Student: The target is bacterial elongation factor Ts: MNASLEQIKKLRETTSLGVSDCRKALEDSKGDLPRALEILKKRSLEIAAKKADRAAGAGRVVSYVHFDNKVGVLVEINSETDFAARNEEFVKFSSDVALHIAAMGPKYVKREDVPAETAKEQPDVESFYKQSCLLEQAFVKNPSLTIKDYLNSLVGKIGENILIRRFVRFQLGQ

The starting design is a 67-residue minibinder: MSFKQLLIAFSILIELARGSDEPQKYVKSLRKVERKLQAQVGGATPEQRRELRRLARQFREVERRAQ

Computed backbone of the complex, before any changes:
């Protein structure tokens, strides 16, 4: 009982999904946290997929400039409505993504943005995607999630299509 | 990732850990970045090596607090 409650707290902190969903995933995985996490990631992906073709022209532009002034980021994150863009979870996600881009230096939002010629040149294209594509990167504040996992959970929580449209990253001397 | 990019990642992760109630959750990531920096240190400028030493000292403080 107590271990189950602790496990539910960890999953909620990681996925931002409700207690009922986390408890069910733990039951389905027989208490295996890594498997429960994968079940929850799949649920978040399925929920997000149902909304993925909805037009999302609202959102926020968010910035991050590291305190040493050597790296700065602007990122555009879209929602369907301005109301969703003011949601506390959306605002936190936006700030987290900007900081993450500064730290991890992705070149592309998603693997589909990589030119075919660039992908062909890679000795291990899957490794390249995981290093260079924002959505494929492990989130710096919680490496058990990719940025895509984090985005999918936010879509499930807010109930609107949400996407990371574009970013710029400036690094001093580049 | 270049040496400059790794230094930036190291600096950001250190600040996340310094500001966190649970610095231990960043220690594994910080060690991984430090190993990558050390692997490339042969090609680093003197200024970059000095910065790595400075950040490494800050990371040692994070490690102590995380115990």
């Amino acid at each position: 009982m107590n271990a189950s409650l602790e496990q539910i707290k960890k999953l909620r902190e990681t996925t931002s999904l409700g207690v009922s969903d986390c408890r069910k995933a733990l039951e389905d995985s027989k208490g295996d946290l890594p498997r429960a996490l994968e079940i929850l990631k799949k649920r978040s992906l399925e929920i997000a997929a149902k909304k993925a073709d909805r037009a999302a022209g609202a959102g926020r532009v968010v910035s991050y400039v590291h305190f040493d002034n050597k790296v700065g980021v602007l990122v555009e994150i879209n929602s369907e409505t301005d109301f969703a863009a003011r949601n506390e979870e959306f605002v936190k996600f936006s700030s987290d993504v900007a900081l993450h881009i500064a730290a991890m230096g992705p070149k592309y939002v998603k693997r589909e943005d990589v030119p075919a010629e660039t992908a062909k040149e890679q000795p291990d294209v899957e490794s390249f995607y995981k290093q260079s594509c924002l959505l494929e990167q492990a989130f710096v504040k919680n490496p058990s999630l990719t940025i895509k996992d984090y985005l999918n959970s936010l879509v499930g929580k807010i109930g609107e299509n949400i996407l990371i449209r574009r970013f710029v990253r400036f690094q001093l001397g580049q | 990732m270049s040496f400059k990019q790794l230094l930036i990642a190291f600096s950001i992760l250190i600040e996340l850990a310094r500001g966190s109630d649970e610095p231990q959750k960043y220690v594994k990531s910080l060690r991984k970045v430090e190993r990558k920096l050390q692997a490339q240190v042969g090609g680093a400028t003197p200024e970059q090596r000095r910065e790595l030493r400075r950040l490494a000292r800050q990371f040692r403080e994070v490690e102590r607090r995380a115990q």

Where do they meet?

Tutor: The binder's first helix lies across a site built from target helix, strands and loops. Binder I12 sits against target H66, L99, A102 and A103, flanked by binder I8 on target V71 and Q171, and binder L16 on target L99 and K141. The binder's K4, S11 and E15 also make contact. All structures and binding effects here are predictions from modelled interfaces, not measurements.

Student: Call the best design so far the parent. Binder Y26, in helix 2, only grazes target V140 and K141. What does Y26→L do?

Tutor: The mutant ranks lower. Leucine grazes the same pair, so the contacts don't explain the loss.

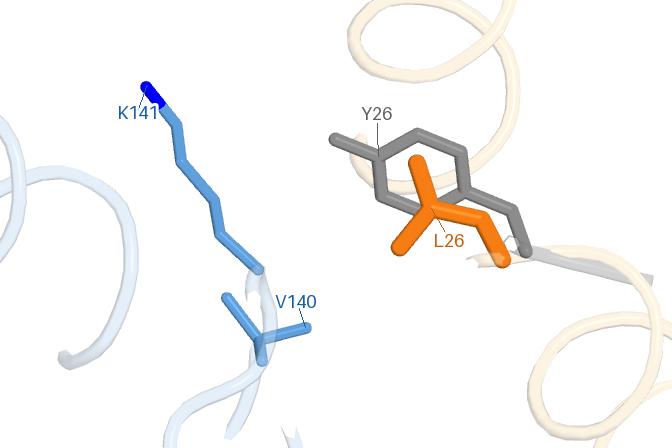
Y26→L beside target V140 and K141, with the old side chain gray, the new one orange and target residues blue. Each close-up shows one of several predicted models, with close polar atoms joined by dashes; the discussion ignores those that don't recur across predictions.

Student: What about I12→Q, where isoleucine rests on target H66, L99, A102 and A103?

Tutor: It is predicted to impair binding severely, and no reliable pose emerges. A polar amide probably suits this largely nonpolar patch poorly.

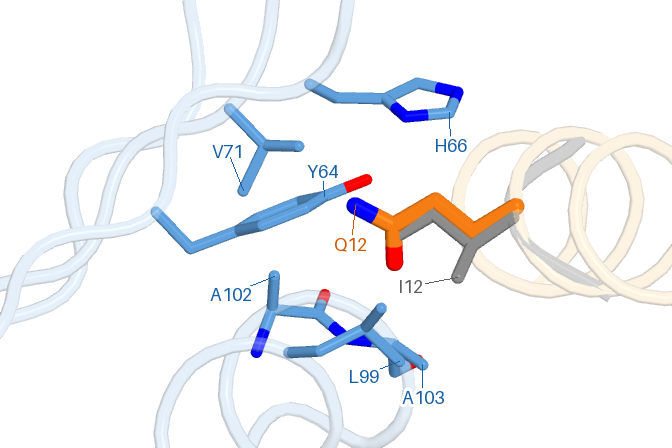
I12→Q laid onto the parent's pose, among target H66, L99, A102 and A103.

Student: E22→D is in a loop and V33→T in helix 2. Neither original residue has a steady target contact. How does the pair fare?

Tutor: It ranks higher and becomes the parent. The new residues have no steady contact either, so the gain has no evident interface explanation.

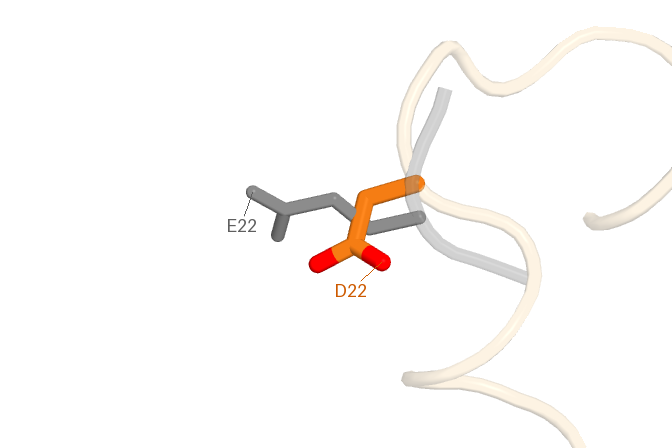
E22→D, with no target residue near enough to draw.

Student: Binder E15 lies against target H66 and F67. What happens with E15→M?

Tutor: This substitution is predicted to improve binding and is carried forward. Methionine meets the same rings, and binder L16 gains contact with target V140. A flexible, nonpolar chain likely suits those rings better than a carboxylate does.

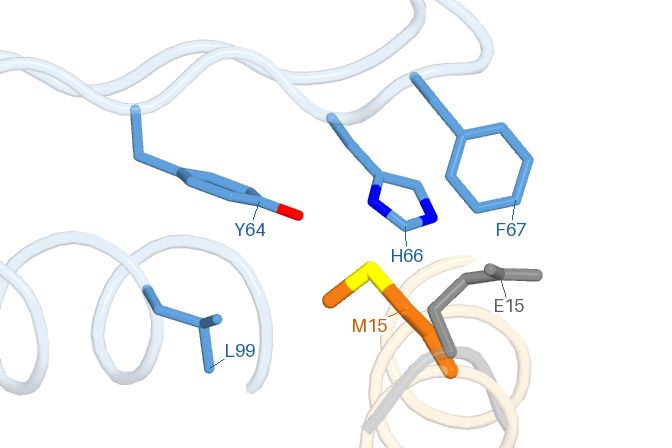
E15→M near target Y64, H66, F67 and L99.

Student: And Q5→W with S11→Q? Q5 hydrogen-bonds to the backbone of target M104, and S11 to target H66.

Tutor: That mutant ranks far lower. Tryptophan spreads over target A103, M104, G105, R169 and Q171, glutamine keeps the H66 bond, and binder K4 bonds to the backbone of target L172. Losing Q5's bond or crowding position 11 may outweigh the added contact.

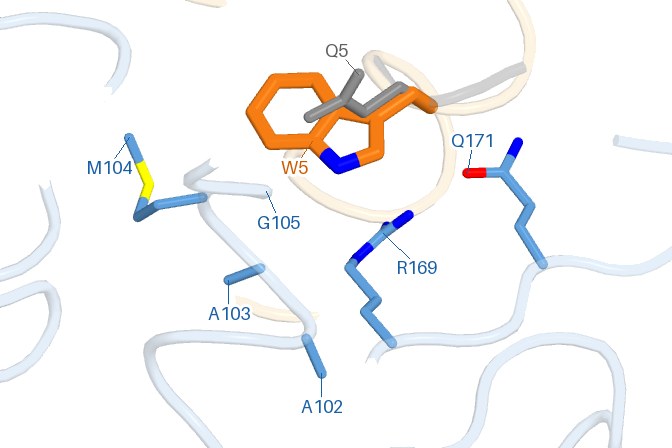
Q5→W beside target A103, M104, G105, R169 and Q171.

Student: What of K36→A, at a helix 2 position with no stable target contact?

Tutor: The ranking is essentially unchanged, and the parent stays. Alanine makes no stable contact either, and although binder Q5 loses its bond to target M104, the lysine seems dispensable.

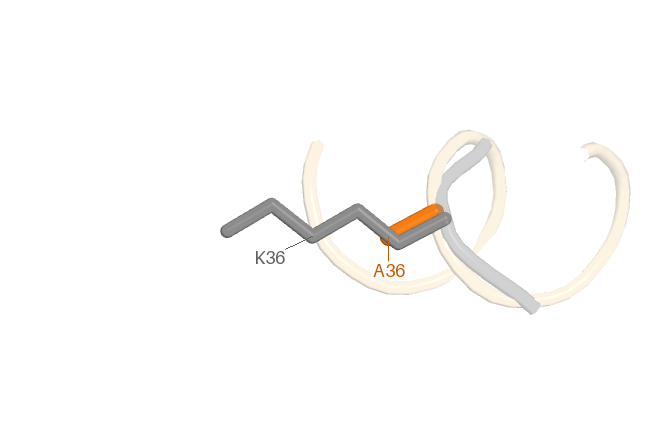
K36→A, with no target residue within drawing range.

Student: Suppose K4→L comes with S29→V. K4 brushes target Q171, L172 and G173, and S29 brushes target P143.

Tutor: Together they are predicted to impair binding greatly. L4 settles against target Q171, V29 has no steady contact, and binder Q5's backbone bond is lost. Position 4 may prefer a polar residue, but either substitution could be responsible.

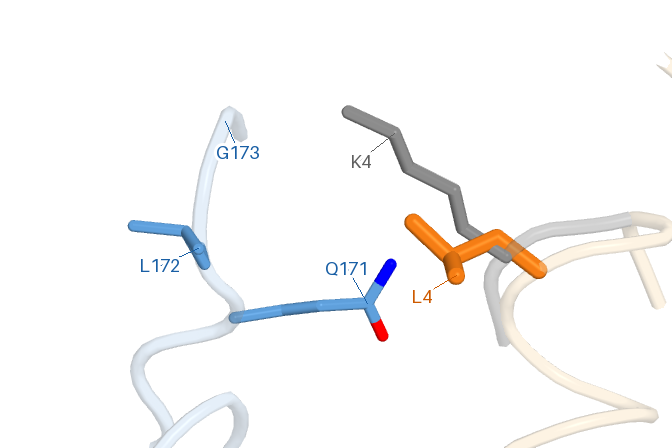
K4→L beside target Q171, L172 and G173.

Student: How about Y26→E with E47→Q? Y26 skims target V140 and K141, while E47, in helix 3, has no regular partner on the target.

Tutor: The pair ranks far below the parent. Neither new residue holds a target contact, and binder Q5 again loses its bond. Since leucine at 26 also ranks lower, the tyrosine ring may matter, perhaps for the binder's own packing.

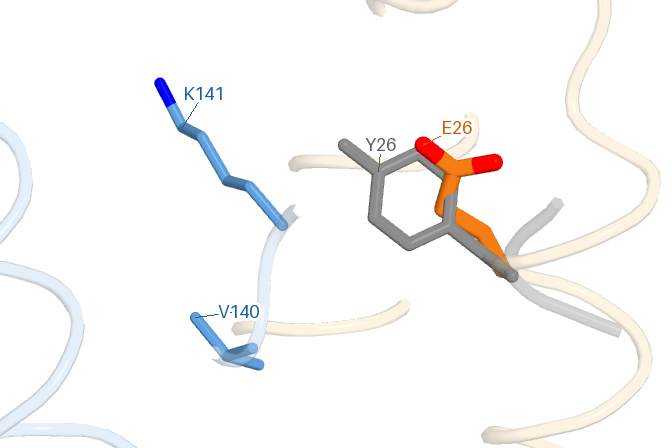
Y26→E near target V140 and K141.

Student: S11 bonds to target H66, and L16 rests on target L99, V140 and K141. What do S11→T and L16→I do?

Tutor: They rank much lower, conservative as they look. I16 keeps the same partners, but T11 hardly reaches target H66. Binder Y26 gains a bond to the backbone of target K141, while binder Q5 loses its own. Both new side chains branch near the backbone, which may fit this helix poorly.

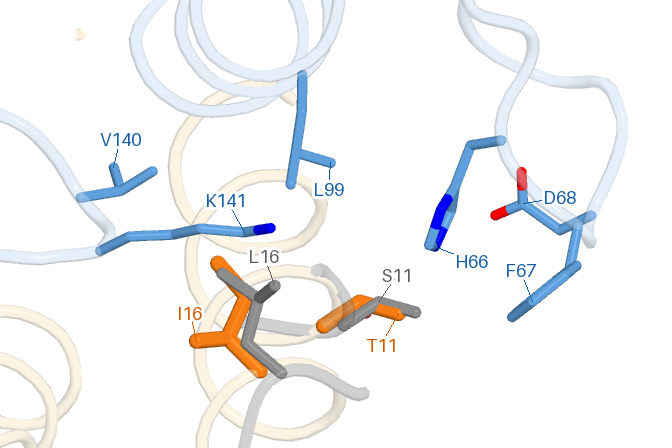
L16→I and S11→T with target H66, F67, L99, V140 and K141.

Student: And S11→F alone, replacing the serine that bonds to target H66?

Tutor: Predicted binding is badly impaired, and the mutant cannot be placed with confidence. Phenylalanine lacks the hydroxyl and is probably too large for the space beside this target loop.

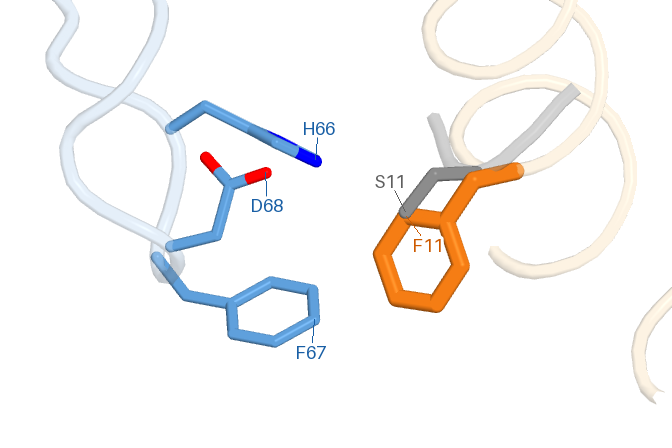
S11→F beside target H66, F67 and D68.

Student: M15 contacts target H66 and F67, while Q48 in helix 3 has no steady contact. What about M15→E with Q48→E?

Tutor: This ranks lower. Glutamate at 15 keeps F67 but loses H66, and E48 makes no steady contact. Given the earlier comparison of glutamate and methionine, position 15 is the likelier cause.

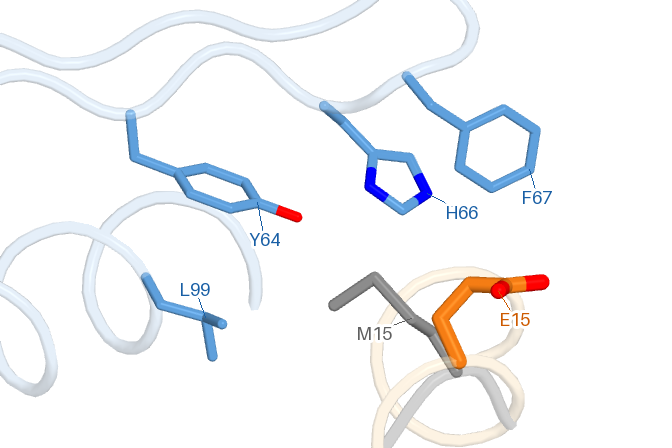
M15→E near target Y64, H66, F67 and L99.

Student: What does M15→H do against those same two target rings?

Tutor: It is predicted to impair binding. Histidine still touches both, though binder Q5's bond to target M104 disappears. A stiffer, more polar side chain may fit the rings less snugly than methionine.

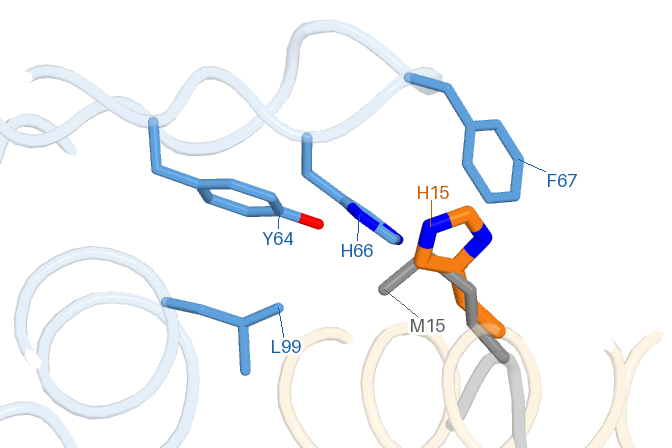
M15→H near target Y64, H66, F67 and L99.

Student: Consider K4→S with A9→L. K4 lightly touches target Q171, L172 and G173, and A9 just reaches target A103.

Tutor: The mutant ranks higher and is the new parent. S4 hydrogen-bonds to target Q171, and L9 covers target A103 and M104. Binder M1 also meets target M104, while binder Q5 shifts its bonding to target R169 and the A103 backbone. Binder L16 loses target V140. Fuller nonpolar packing and the new bonds plausibly help, but the credit can't be divided.

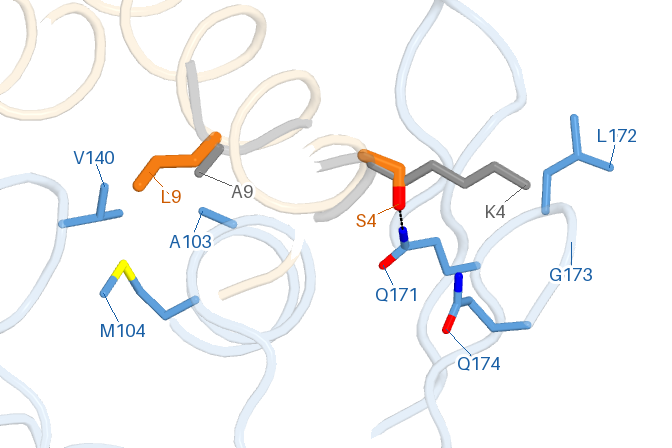
A9→L and K4→S with target A103, M104, Q171 and neighbors.

Student: With Q5 now bonded to target A103 and R169, and L16 on target L99 and K141, what follows from Q5→S and L16→Y?

Tutor: A large drop in rank. S5 bonds to target Q171 instead, and Y16 keeps leucine's partners. Despite gains that include a salt bridge from binder E47 to target K70, binder M1, I12 and M15 lose target M104, L99 and H66, respectively. The helix may be seated less well.

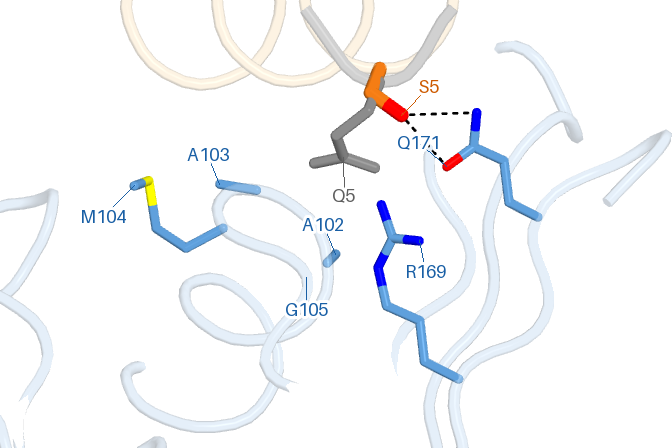
Q5→S beside target A103, M104, R169 and Q171.

Student: How do S4→Q and I12→M fare? S4 bonds to target Q171, and I12 occupies the target patch of H66, L99, A102 and A103.

Tutor: They are predicted to impair binding sharply. Q4 only skims Q171, and M12 misses L99. Binder Q5 loses its bonds, and binder L9 loses target A103. Either longer side chain might nudge the helix out of position.

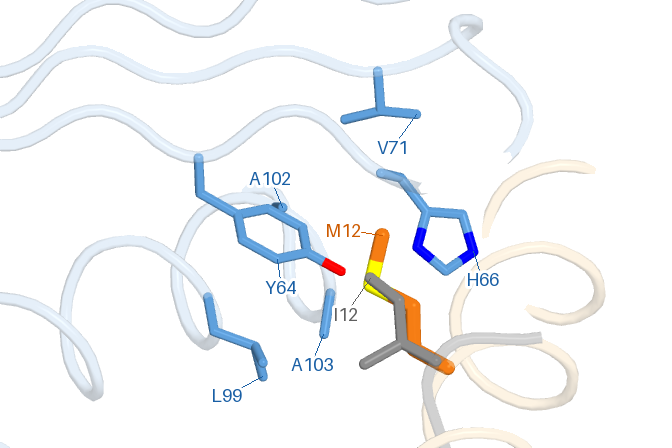
I12→M among target H66, L99, A102 and A103.

Student: I8 lies on target V71 and Q171, and L13 on target V140. What about I8→T with L13→F?

Tutor: That pair ranks lower. T8 keeps V71 and hydrogen-bonds to Q171, F13 stays on V140, and binder S4 adds bonds to target Q171 and Q174. New hydrogen bonds compete with water and may not repay a smaller nonpolar surface at 8, though phenylalanine could also be the cause.

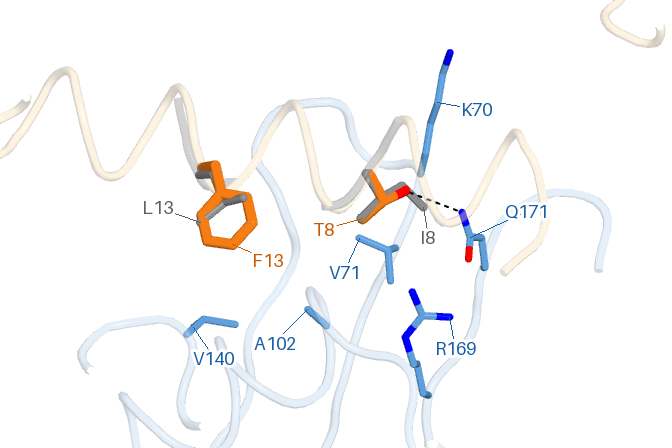
I8→T and L13→F with target V71, V140, Q171 and neighbors.

Student: And Q5→Y with S11→Y, where Q5 bonds to target A103 and R169, and S11 to target H66?

Tutor: The mutant ranks far lower and has no trustworthy pose. It resembles S11→F, so a ring at 11 may be enough to explain it, leaving the effect of Y5 uncertain.

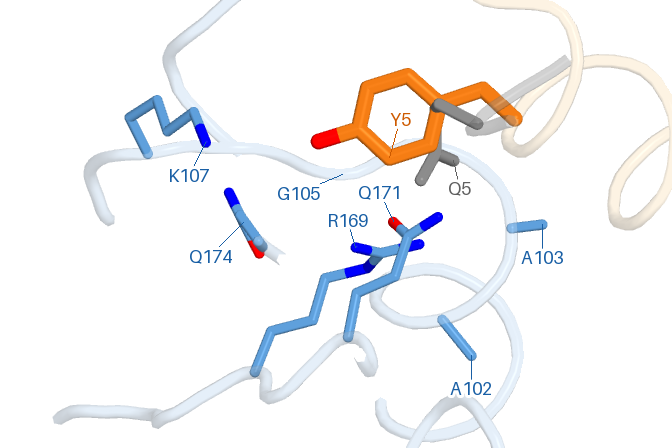
Q5→Y near target A103, G105, R169 and Q171.

Student: What about I12→F with M15→R? I12 touches target H66, L99, A102 and A103, and M15 touches target H66 and F67.

Tutor: These are predicted to impair binding heavily. F12 keeps those partners and adds target Y64, but R15 loses H66. Binder L16 trades target L99 for V140, and binder Y26 bonds to the backbone of target K141. Bulk at 12, charge at 15 or both could be responsible.

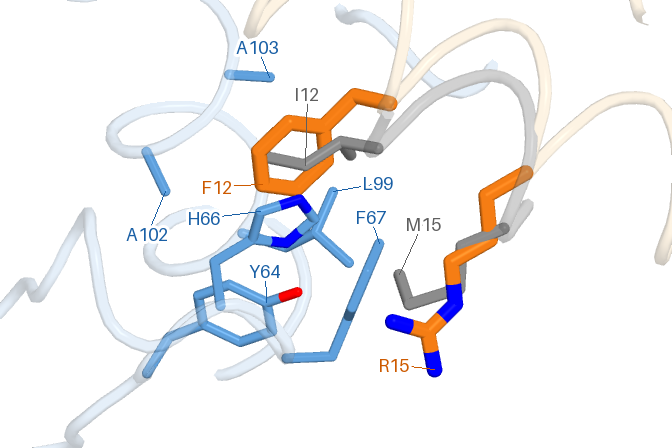
I12→F and M15→R with target Y64, H66, F67, L99, A102 and A103.

Student: Which design ranks highest overall?

Tutor: The one carrying K4→S, A9→L, E15→M, E22→D and V33→T. It ranks far above the start and has a confidently predicted interface: MSFSQLLILFSILIMLARGSDDPQKYVKSLRKTERKLQAQVGGATPEQRRELRRLARQFREVERRAQ

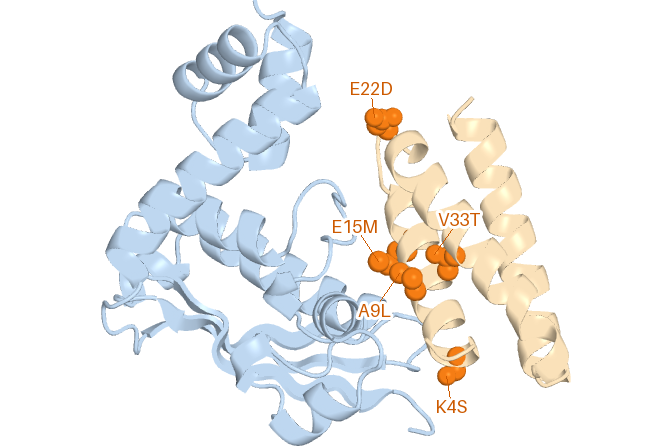
The whole final complex, with the target pale blue, the binder pale orange and side chains that differ from the start as orange spheres.

Student: So what does this target want from a binder?

Tutor: The predictions favor a helix with a closely fitted nonpolar face. At its center is isoleucine at 12, on target H66, L99, A102 and A103. Around it sit isoleucine at 8 on target V71 and Q171, leucine at 9 on target A103 and M104, leucine at 13 on target V140, and leucine at 16 on target L99 and K141. At 15, methionine is preferred against the target's H66 and F67 rings.

Along the edges they favor polar side chains of suitable length: serine at 11 for target H66, serine at 4 for target Q171, and glutamine at 5 for target R169 and the A103 backbone. On this helix, the evidence is most direct at 11, 12 and 15, since the other positions change only in pairs.

The predictions argue against enlarging binder S11, making 12 polar or longer, putting charge or histidine at 15, and replacing binder Y26. Extra contacts alone are a poor guide, as several mutants gain them and still rank lower.